Scientist: The target is an antibiotic biosynthesis monooxygenase from Actinacidiphila oryziradicis, possibly just one domain of it, and the binder is a nanobody.

Target sequence: MPMQFQPDFARAGLDATSAAARDTRAFAGSTGVRVIVDEKDPAHVIVVEQWETESHDAAYQAWRAGDGLPTDIIAMLARPATTTHFTVSLDL

Starting nanobody: QVQLQESGGGLVQPGGSLRLSCAASGTVPLGVLMGWYRQAPGKERELVASIFKSGKTDYAESVEGRFTISRDNVKNTLYLQMNSLKPEDTAMYYCRDVDRDSWGQGTQVTVSS

Computed backbone of the complex, before any changes:
Amino acid sequence: MPMQFQPDFARAGLDATSAAARDTRAFAGSTGVRVIVDEKDPAHVIVVEQWETESHDAAYQAWRAGDGLPTDIIAMLARPATTTHFTVSLDL
Amino acid sequence: QVQLQESGGGLVQPGGSLRLSCAASGTVPLGVLMGWYRQAPGKERELVASIFKSGKTDYAESVEGRFTISRDNVKNTLYLQMNSLKPEDTAMYYCRDVDRDSWGQGTQVTVSS
């Protein structure tokens, strides 16, 4: 999930993202979470989440849409974030 | 579903003060996280300050020490006290209920000599 924080909230945004990533890592079916920061723009943060199954991902997304809504992250974004789903390709 | 109404904007000289208010319609409680945002001409809307129901606050660096966000959970009203106003504070100011993703219509603040 690529995120663009307001410049004044780049550090607070990263801290909130790191805290949210700890919760994500503890969620059932999480197999990894990485927080990646753009070297040229400290307000540009990418979260990469890995899930055992699509059902685990869907359960996590449902939680984030309700009780797990990350309002502090949402408030500090310069624009709405969007999620893209990927499948690993091993045809090498 | 929740309507937010800002008030208290106006024209003020540099160094002056204004107090903005935001009221929720009816008896609907304010969200857990409330925020004040602003949009200057030709710029994107930006968070100025936020406050949790608990009273925990956060401020943009550009306004820290000059602006104070507060909320009255009995009256369901959000406030922004703006002191030491500068020309760069000129913008339309918006109240947001972050939990509901609800916005007010905005109130204009103009800082000019």
């Amino acid at each position: 999930m690529p995120m663009q924080f307001q410049p004044d909230f780049a550090r607070a945004g990263l801290d909130a993202t790191s805290a949210a990533a700890r919760d994500t890592r503890a969620f059932a079916g999480s197999t990894g979470v990485r927080v990646i920061v753009d070297e040229k723009d400290p307000a540009h943060v990418i979260v990469v989440e890995q899930w055992e199954t699509e059902s685990h991902d869907a359960a996590y997304q449902a939680w984030r849409a309700g009780d797990g809504l990350p309002t502090d992250i949402i408030a500090m974004l310069a624009r709405p974030a969007t999620t893209t789903h990927f499948t690993v390709s091993l045809d090498l | 579903q929740v309507q937010l109404q800002e008030s208290g904007g106006g024209l003020v000289q540099p160094g002056g003060s204004l107090r903005l208010s935001c009221a929720a319609s009816g008896t609907v409680p304010l969200g857990v996280l409330m925020g004040w945002y602003r949009q200057a001409p030709g710029k994107e809307r930006e968070l100025v300050a936020s406050i949790f129901k608990s009273g925990k606050t956060d401020y943009a660096e550009s306004v820290e020490g000059r602006f104070t966000i507060s909320r009255d959970n009995v009256k369901n009203t959000l406030y922004l006290q703006m002191n030491s106003l500068k020309p760069e504070d000129t913008a339309m100011y918006y109240c947001r209920d972050v939990d509901r993703d609800s916005w007010g219509q905005g109130t204009q603040v103009t800082v000019s000599s």

Where is the site?

Colleague: Numbering each chain sequentially, it spans the target's helical Ala12, Thr71, Asp72, Ile74, Ala75 and Met76, and loop residues Gln6, Asp8, Phe9, Asp67 and Leu69. All structures here are computed, and every verdict on binding is a prediction from a modeled interface, not a measurement.

Scientist: What does the binder replacement Arg96→Asn do in CDR3?

Colleague: It is predicted to be very harmful. Arginine only grazes target Ile74 and Ala75, yet asparagine leaves no reliable pose. Arginine's reach or charge may matter more than those contacts suggest.

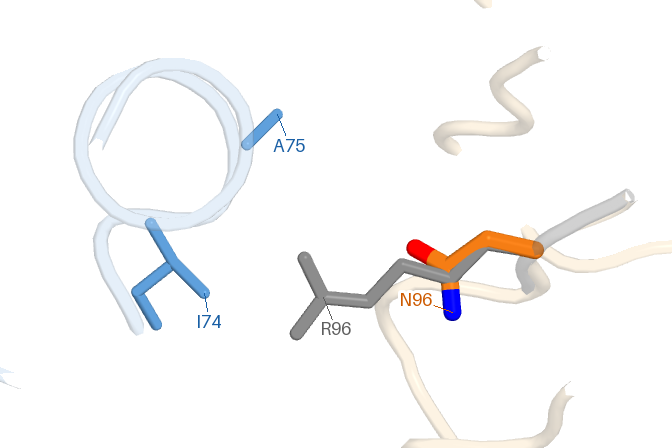
Arg96→Asn overlaid on the earlier pose near target Ile74 and Ala75, with the old side chain gray, the new one orange and target residues blue. Dashes in these pictures mark polar contacts in a single prediction; the text counts only contacts that most of the models share.

Scientist: What about Leu33→Pro in CDR1, Asp58→Tyr in CDR2 and Arg96→Ser together?

Colleague: That variant is predicted to bind far worse. In the running best, Leu33 rests against target Thr71, Asp58 brushes target Phe9 and Ala12, and Arg96 makes its light contacts. The variant has no dependable pose, and no single replacement can be blamed.

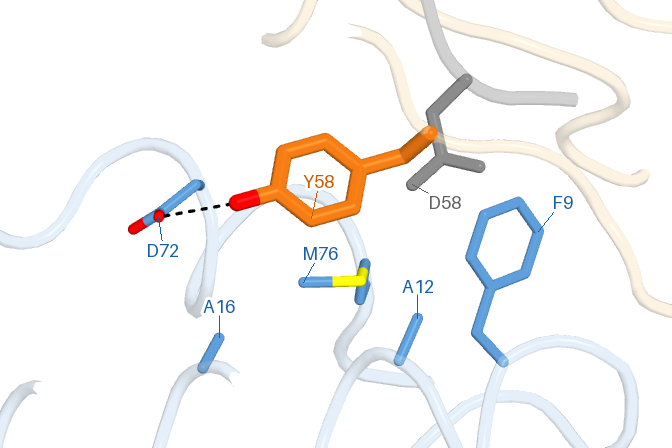
Asp58→Tyr with target Phe9, Ala12, Ala16, Asp72 and Met76.

Scientist: And Lys56→Arg in CDR2?

Colleague: It is predicted to be harmless, with no real gain. Both side chains are positive, and neither keeps steady contact with the target. The starting design remains the running best.

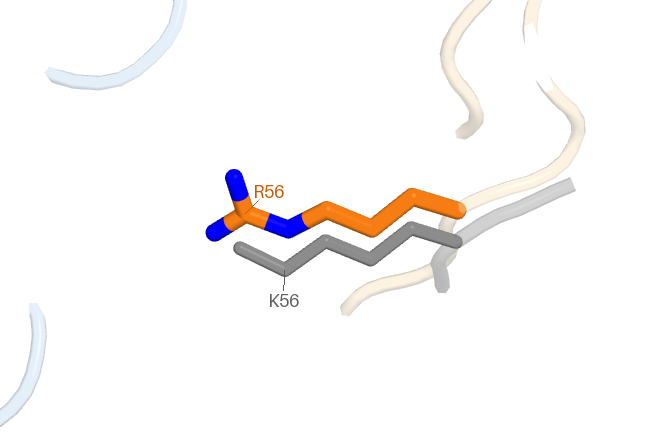
Lys56→Arg, with no target residue close enough to draw.

Scientist: How does Leu33→Lys fare?

Colleague: It is predicted to weaken binding greatly. Leucine's packing against target Thr71 gives way to an uncertain pose. A charged side chain may be costly to bury there.

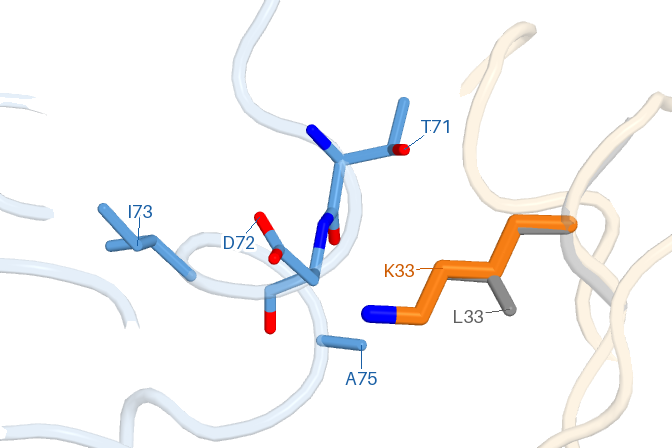
Lys from Leu33→Lys overlaid on the earlier pose near target Thr71, Asp72, Ile73 and Ala75.

Scientist: And Arg96→Glu?

Colleague: The nanobody is predicted to bind much worse, with no trustworthy pose. A shorter, negative side chain presumably cannot reproduce arginine's approach to target Ile74 and Ala75.

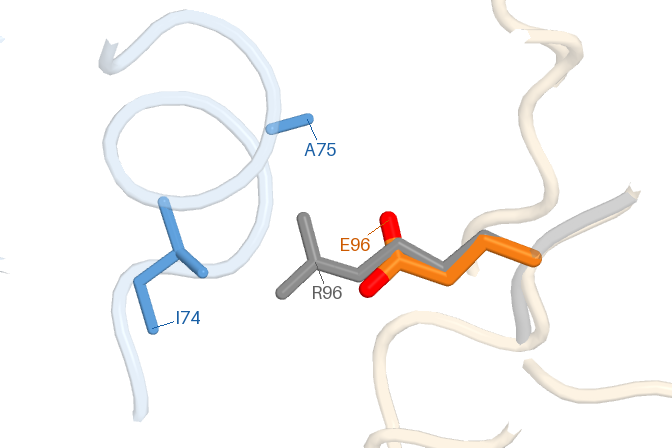
Arg96→Glu overlaid on the earlier pose near target Ile74 and Ala75.

Scientist: What happens with Asp101→Asn in CDR3?

Colleague: This is predicted to be helpful, and it becomes the running best. Neither residue steadily touches the target, so contacts don't explain it. Shedding a negative charge might suit a site bearing several aspartates.

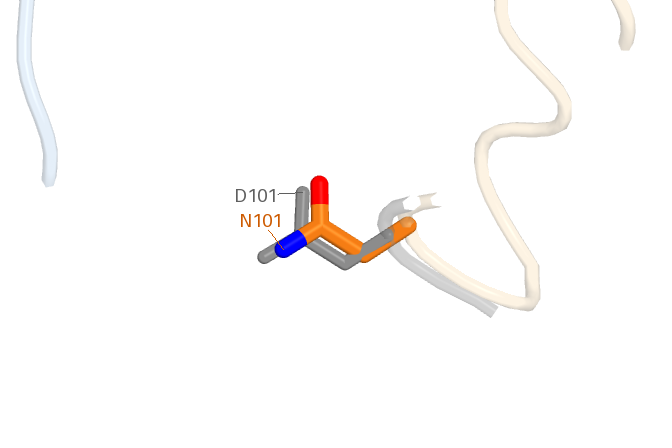
Asp101→Asn, with no target residue near enough to show.

Scientist: With Asn101 carried forward, what does Leu33→Ile do?

Colleague: It is predicted to weaken binding. Leucine meets target Thr71, whereas isoleucine lies against target Phe9, Ala75 and Met76 in a different pose. Both are hydrophobic, so branching nearer the backbone may be the difficulty.

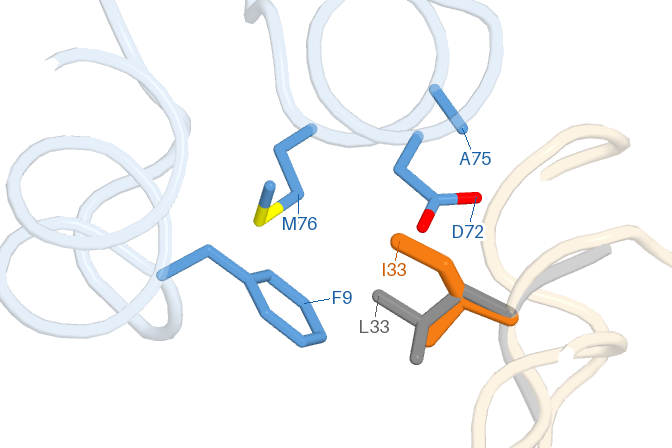
Leu33→Ile near target Phe9, Asp72, Ala75 and Met76, with the old binder overlaid on the new pose.

Scientist: And Ser50→Pro in CDR2?

Colleague: Binding is predicted to stay about the same. Serine has no lasting target contact, while proline's nonpolar ring settles against target Phe9. That contact brings no clear gain, and the running best keeps serine.

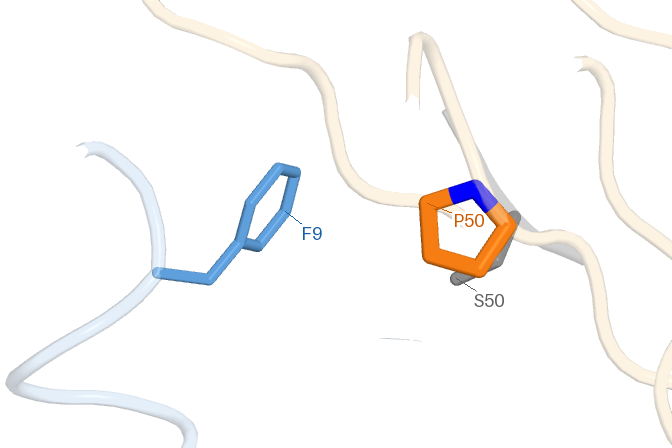
Ser50→Pro beside target Phe9.

Scientist: What does Lys56→Arg do now that Asn101 is present?

Colleague: This time it is predicted to be harmful. Unlike lysine, arginine skims target Ala12, Asp15 and Ala16. Binder Phe52 gains packing on target Asp72, but binder Val98 loses target Ile74, possibly a poor trade. A replacement's effect can depend on its background.

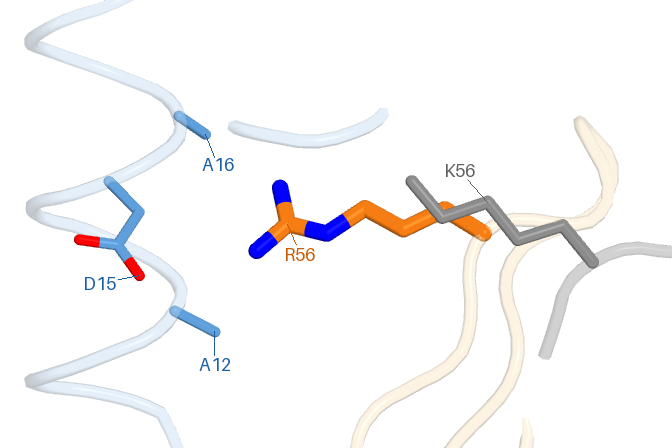
Lys56→Arg near target Ala12, Asp15 and Ala16.

Scientist: What about Val98→Ala in CDR3?

Colleague: That variant is predicted to bind worse. Valine nestles against target Thr71, Ile74 and Ala75. Alanine only brushes target Gln6, Phe9 and Ala75 in an altered pose, suggesting it is too small to hold the original patch.

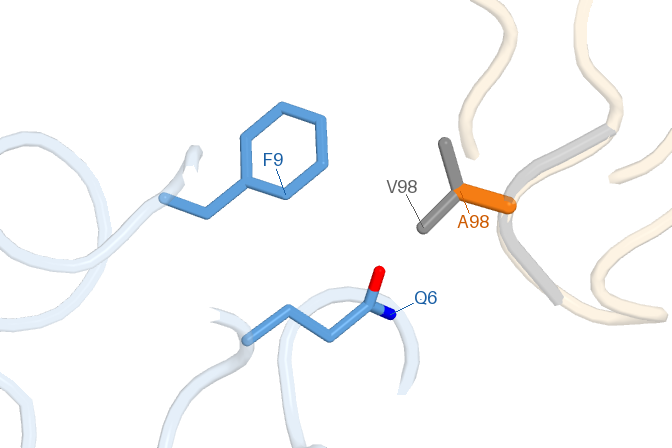
Val98→Ala near target Gln6 and Phe9, with the old binder overlaid on the new pose.

Scientist: And Ser54→Gly, Lys56→Ser and Asp58→Tyr, all in CDR2?

Colleague: Together they are predicted to weaken binding sharply, leaving no reliable pose. Of the original residues, only Asp58 touches the target, lightly, at Phe9, Ala12 and Met76. Tyrosine might crowd that spot, but neither round containing it tests it alone.

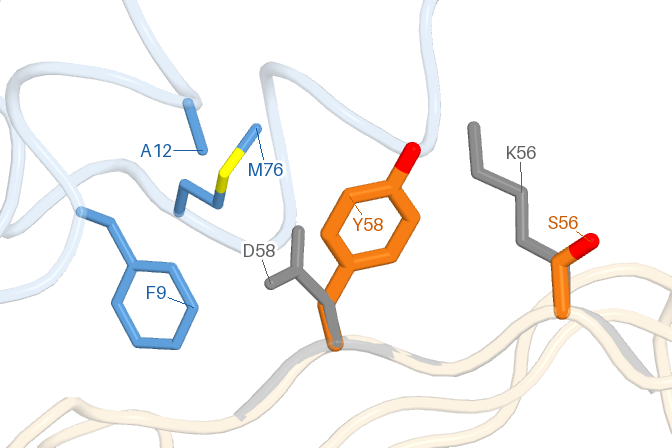
Asp58→Tyr and Lys56→Ser overlaid on the earlier pose near target Phe9, Ala12 and Met76.

Scientist: How about Val28→Thr in CDR1?

Colleague: It is predicted to be very harmful, and the pose becomes uncertain. Valine has no steady target contact, so the interface offers no explanation. The similarly shaped but more polar threonine might unsettle the loop.

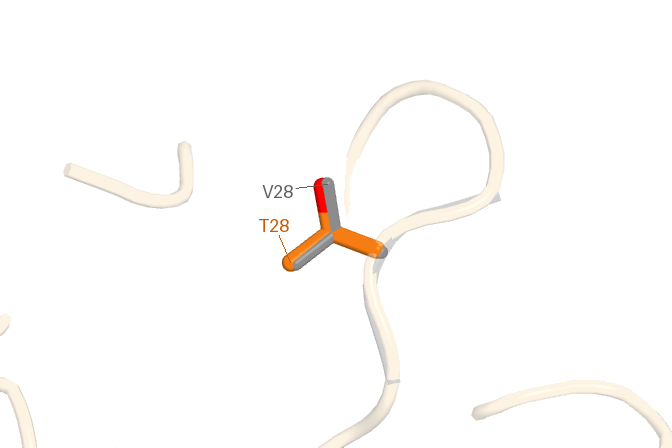
Val28→Thr overlaid on the earlier pose, with no target residue close enough to draw.

Scientist: And Arg96→Val?

Colleague: It is predicted to weaken binding greatly. No dependable pose replaces the one in which arginine grazes target Ile74 and Ala75. Neutral polar, acidic and hydrophobic substitutes all fare poorly, pointing to arginine's length or positive headgroup.

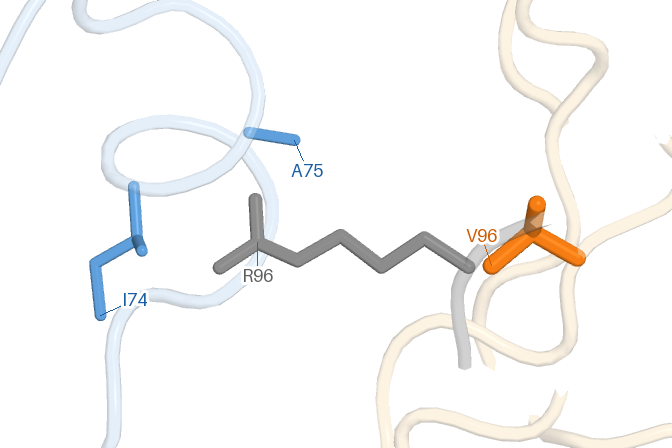
Arg96→Val near target Ile74 and Ala75.

Scientist: What of Phe52→Ile in CDR2, with Arg96→Lys and Asp99→Glu in CDR3?

Colleague: The combination is predicted to bind far worse. Beforehand, Phe52 lightly touches target Asp72, Arg96 target Ile74 and Ala75, and Asp99 target Leu69 and Thr71. Afterwards the pose is unreliable. Every charge is preserved, but this round cannot show whether lysine alone could stand in for arginine.

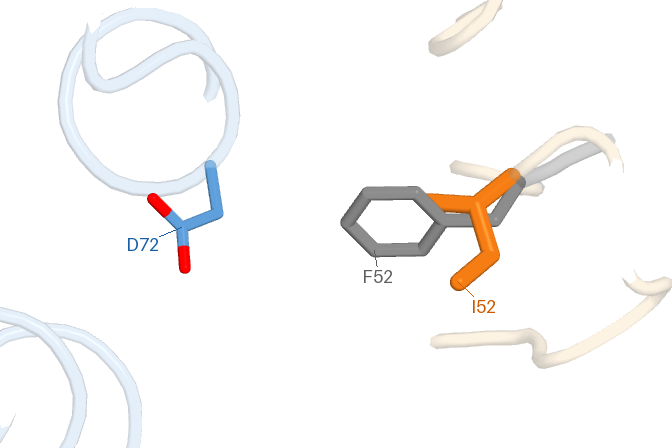
Phe52→Ile overlaid on the earlier pose near target Asp72.

Scientist: And Asp99→Met alone?

Colleague: It is predicted to be harmless but no improvement. Aspartate skims target Leu69 and Thr71, while the greasier methionine leans on target Ala75 in a different pose. The acid seems dispensable, though the running best stays unchanged.

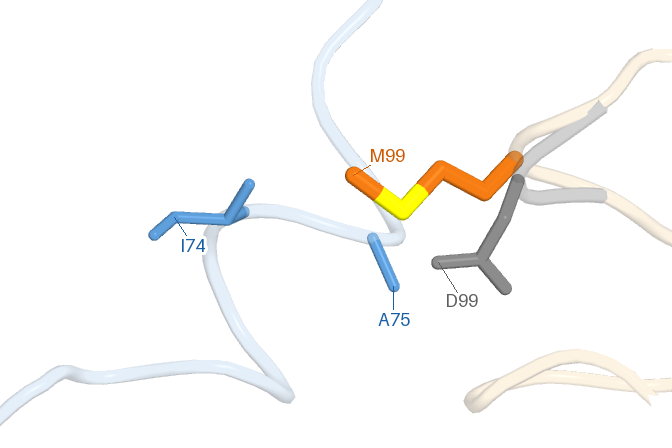
Asp99→Met near target Ile74 and Ala75, with the old binder overlaid on the new pose.

Scientist: What does Val98→Leu do?

Colleague: It is predicted to be severely harmful. Valine's fit against target Thr71, Ile74 and Ala75 gives way to no convincing pose. Since alanine also loses ground, this spot appears to select for size and shape.

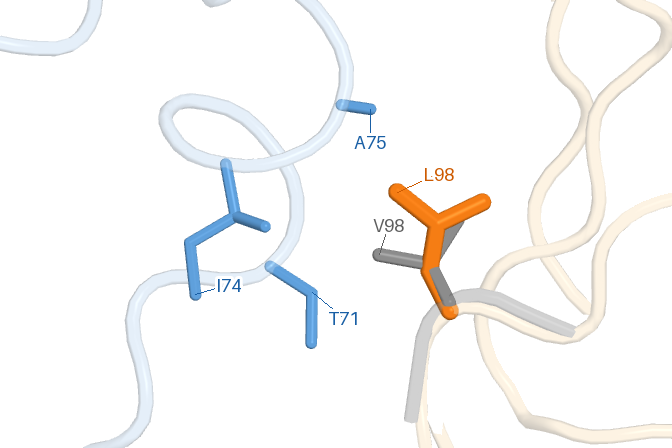
Val98→Leu overlaid on the earlier pose near target Thr71, Ile74 and Ala75.

Scientist: And Leu33→Gly, Ser50→Pro and Asp99→Gln together?

Colleague: They are predicted to strengthen binding greatly, giving a new running best. Gly33 only grazes target Thr71, where leucine packs. Pro50 adds contact with target Phe9, and Gln99 brushes target Leu69 and Thr71 as aspartate does.

Elsewhere, binder Phe52 now packs against target Asp72 and Met76. Binder Leu47 trades its backbone hydrogen bond to target Gln6 for packing there and loses target Ala75, while binder Ala60 loses target Asp8. Removing leucine's bulk may let CDR2 settle closer, but the credit belongs to the combination, as proline alone is neutral and the other two are never isolated.

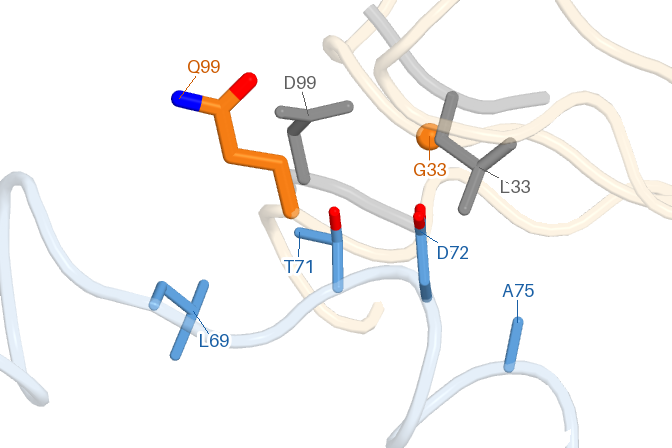
Leu33→Gly and Asp99→Gln near target Leu69, Thr71, Asp72 and Ala75.

Scientist: Which design is best overall?

Colleague: That one, carrying Gly33, Pro50, Gln99 and Asn101. It is predicted to bind far better than the start, with a confidently modeled interface.

Final nanobody: QVQLQESGGGLVQPGGSLRLSCAASGTVPLGVGMGWYRQAPGKERELVAPIFKSGKTDYAESVEGRFTISRDNVKNTLYLQMNSLKPEDTAMYYCRDVQRNSWGQGTQVTVSS

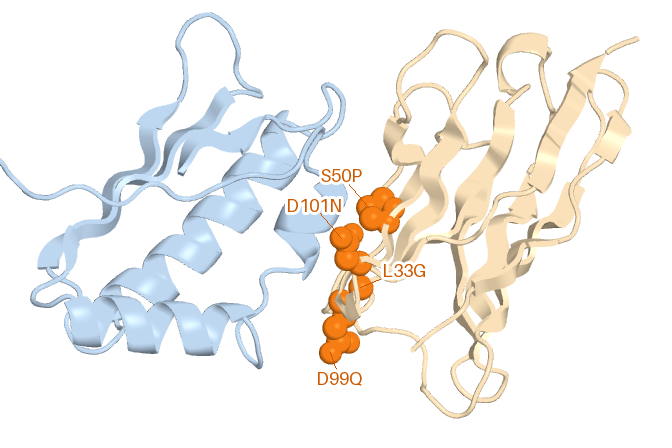
The whole final complex, target pale blue and binder pale orange, with side chains that differ from the start as orange spheres.

Scientist: So what does this target want from a binder?

Colleague: The predictions favor largely nonpolar cover for target Phe9 and Met76. Binder Leu47, Pro50, Asp58 and Ala60 surround Phe9, while Leu47 and the aromatic Phe52 meet Met76. Binder Val98 supplies a compact, branched fit against target Thr71, Ile74 and Ala75.

Hydrogen bonds complete the interface. Binder Arg96 reaches the backbone of target Ile74, and Tyr37 that of target Ala75. The backbones of binder Lys53 and Glu61 bond to target Asp72 and Asp8, although Glu61 also puts a like charge near Asp8. The framework residues among these are never varied, so their roles rest on modeled contacts alone.

On the binder, the predictions favor keeping Arg96, Val98 and Val28, using neutral Asn101, and adopting Gly33, Pro50 and Gln99 as a set. They disfavor lysine or isoleucine at 33, arginine at 56 alongside Asn101, shorter side chains at 96, and either shrinking or enlarging Val98.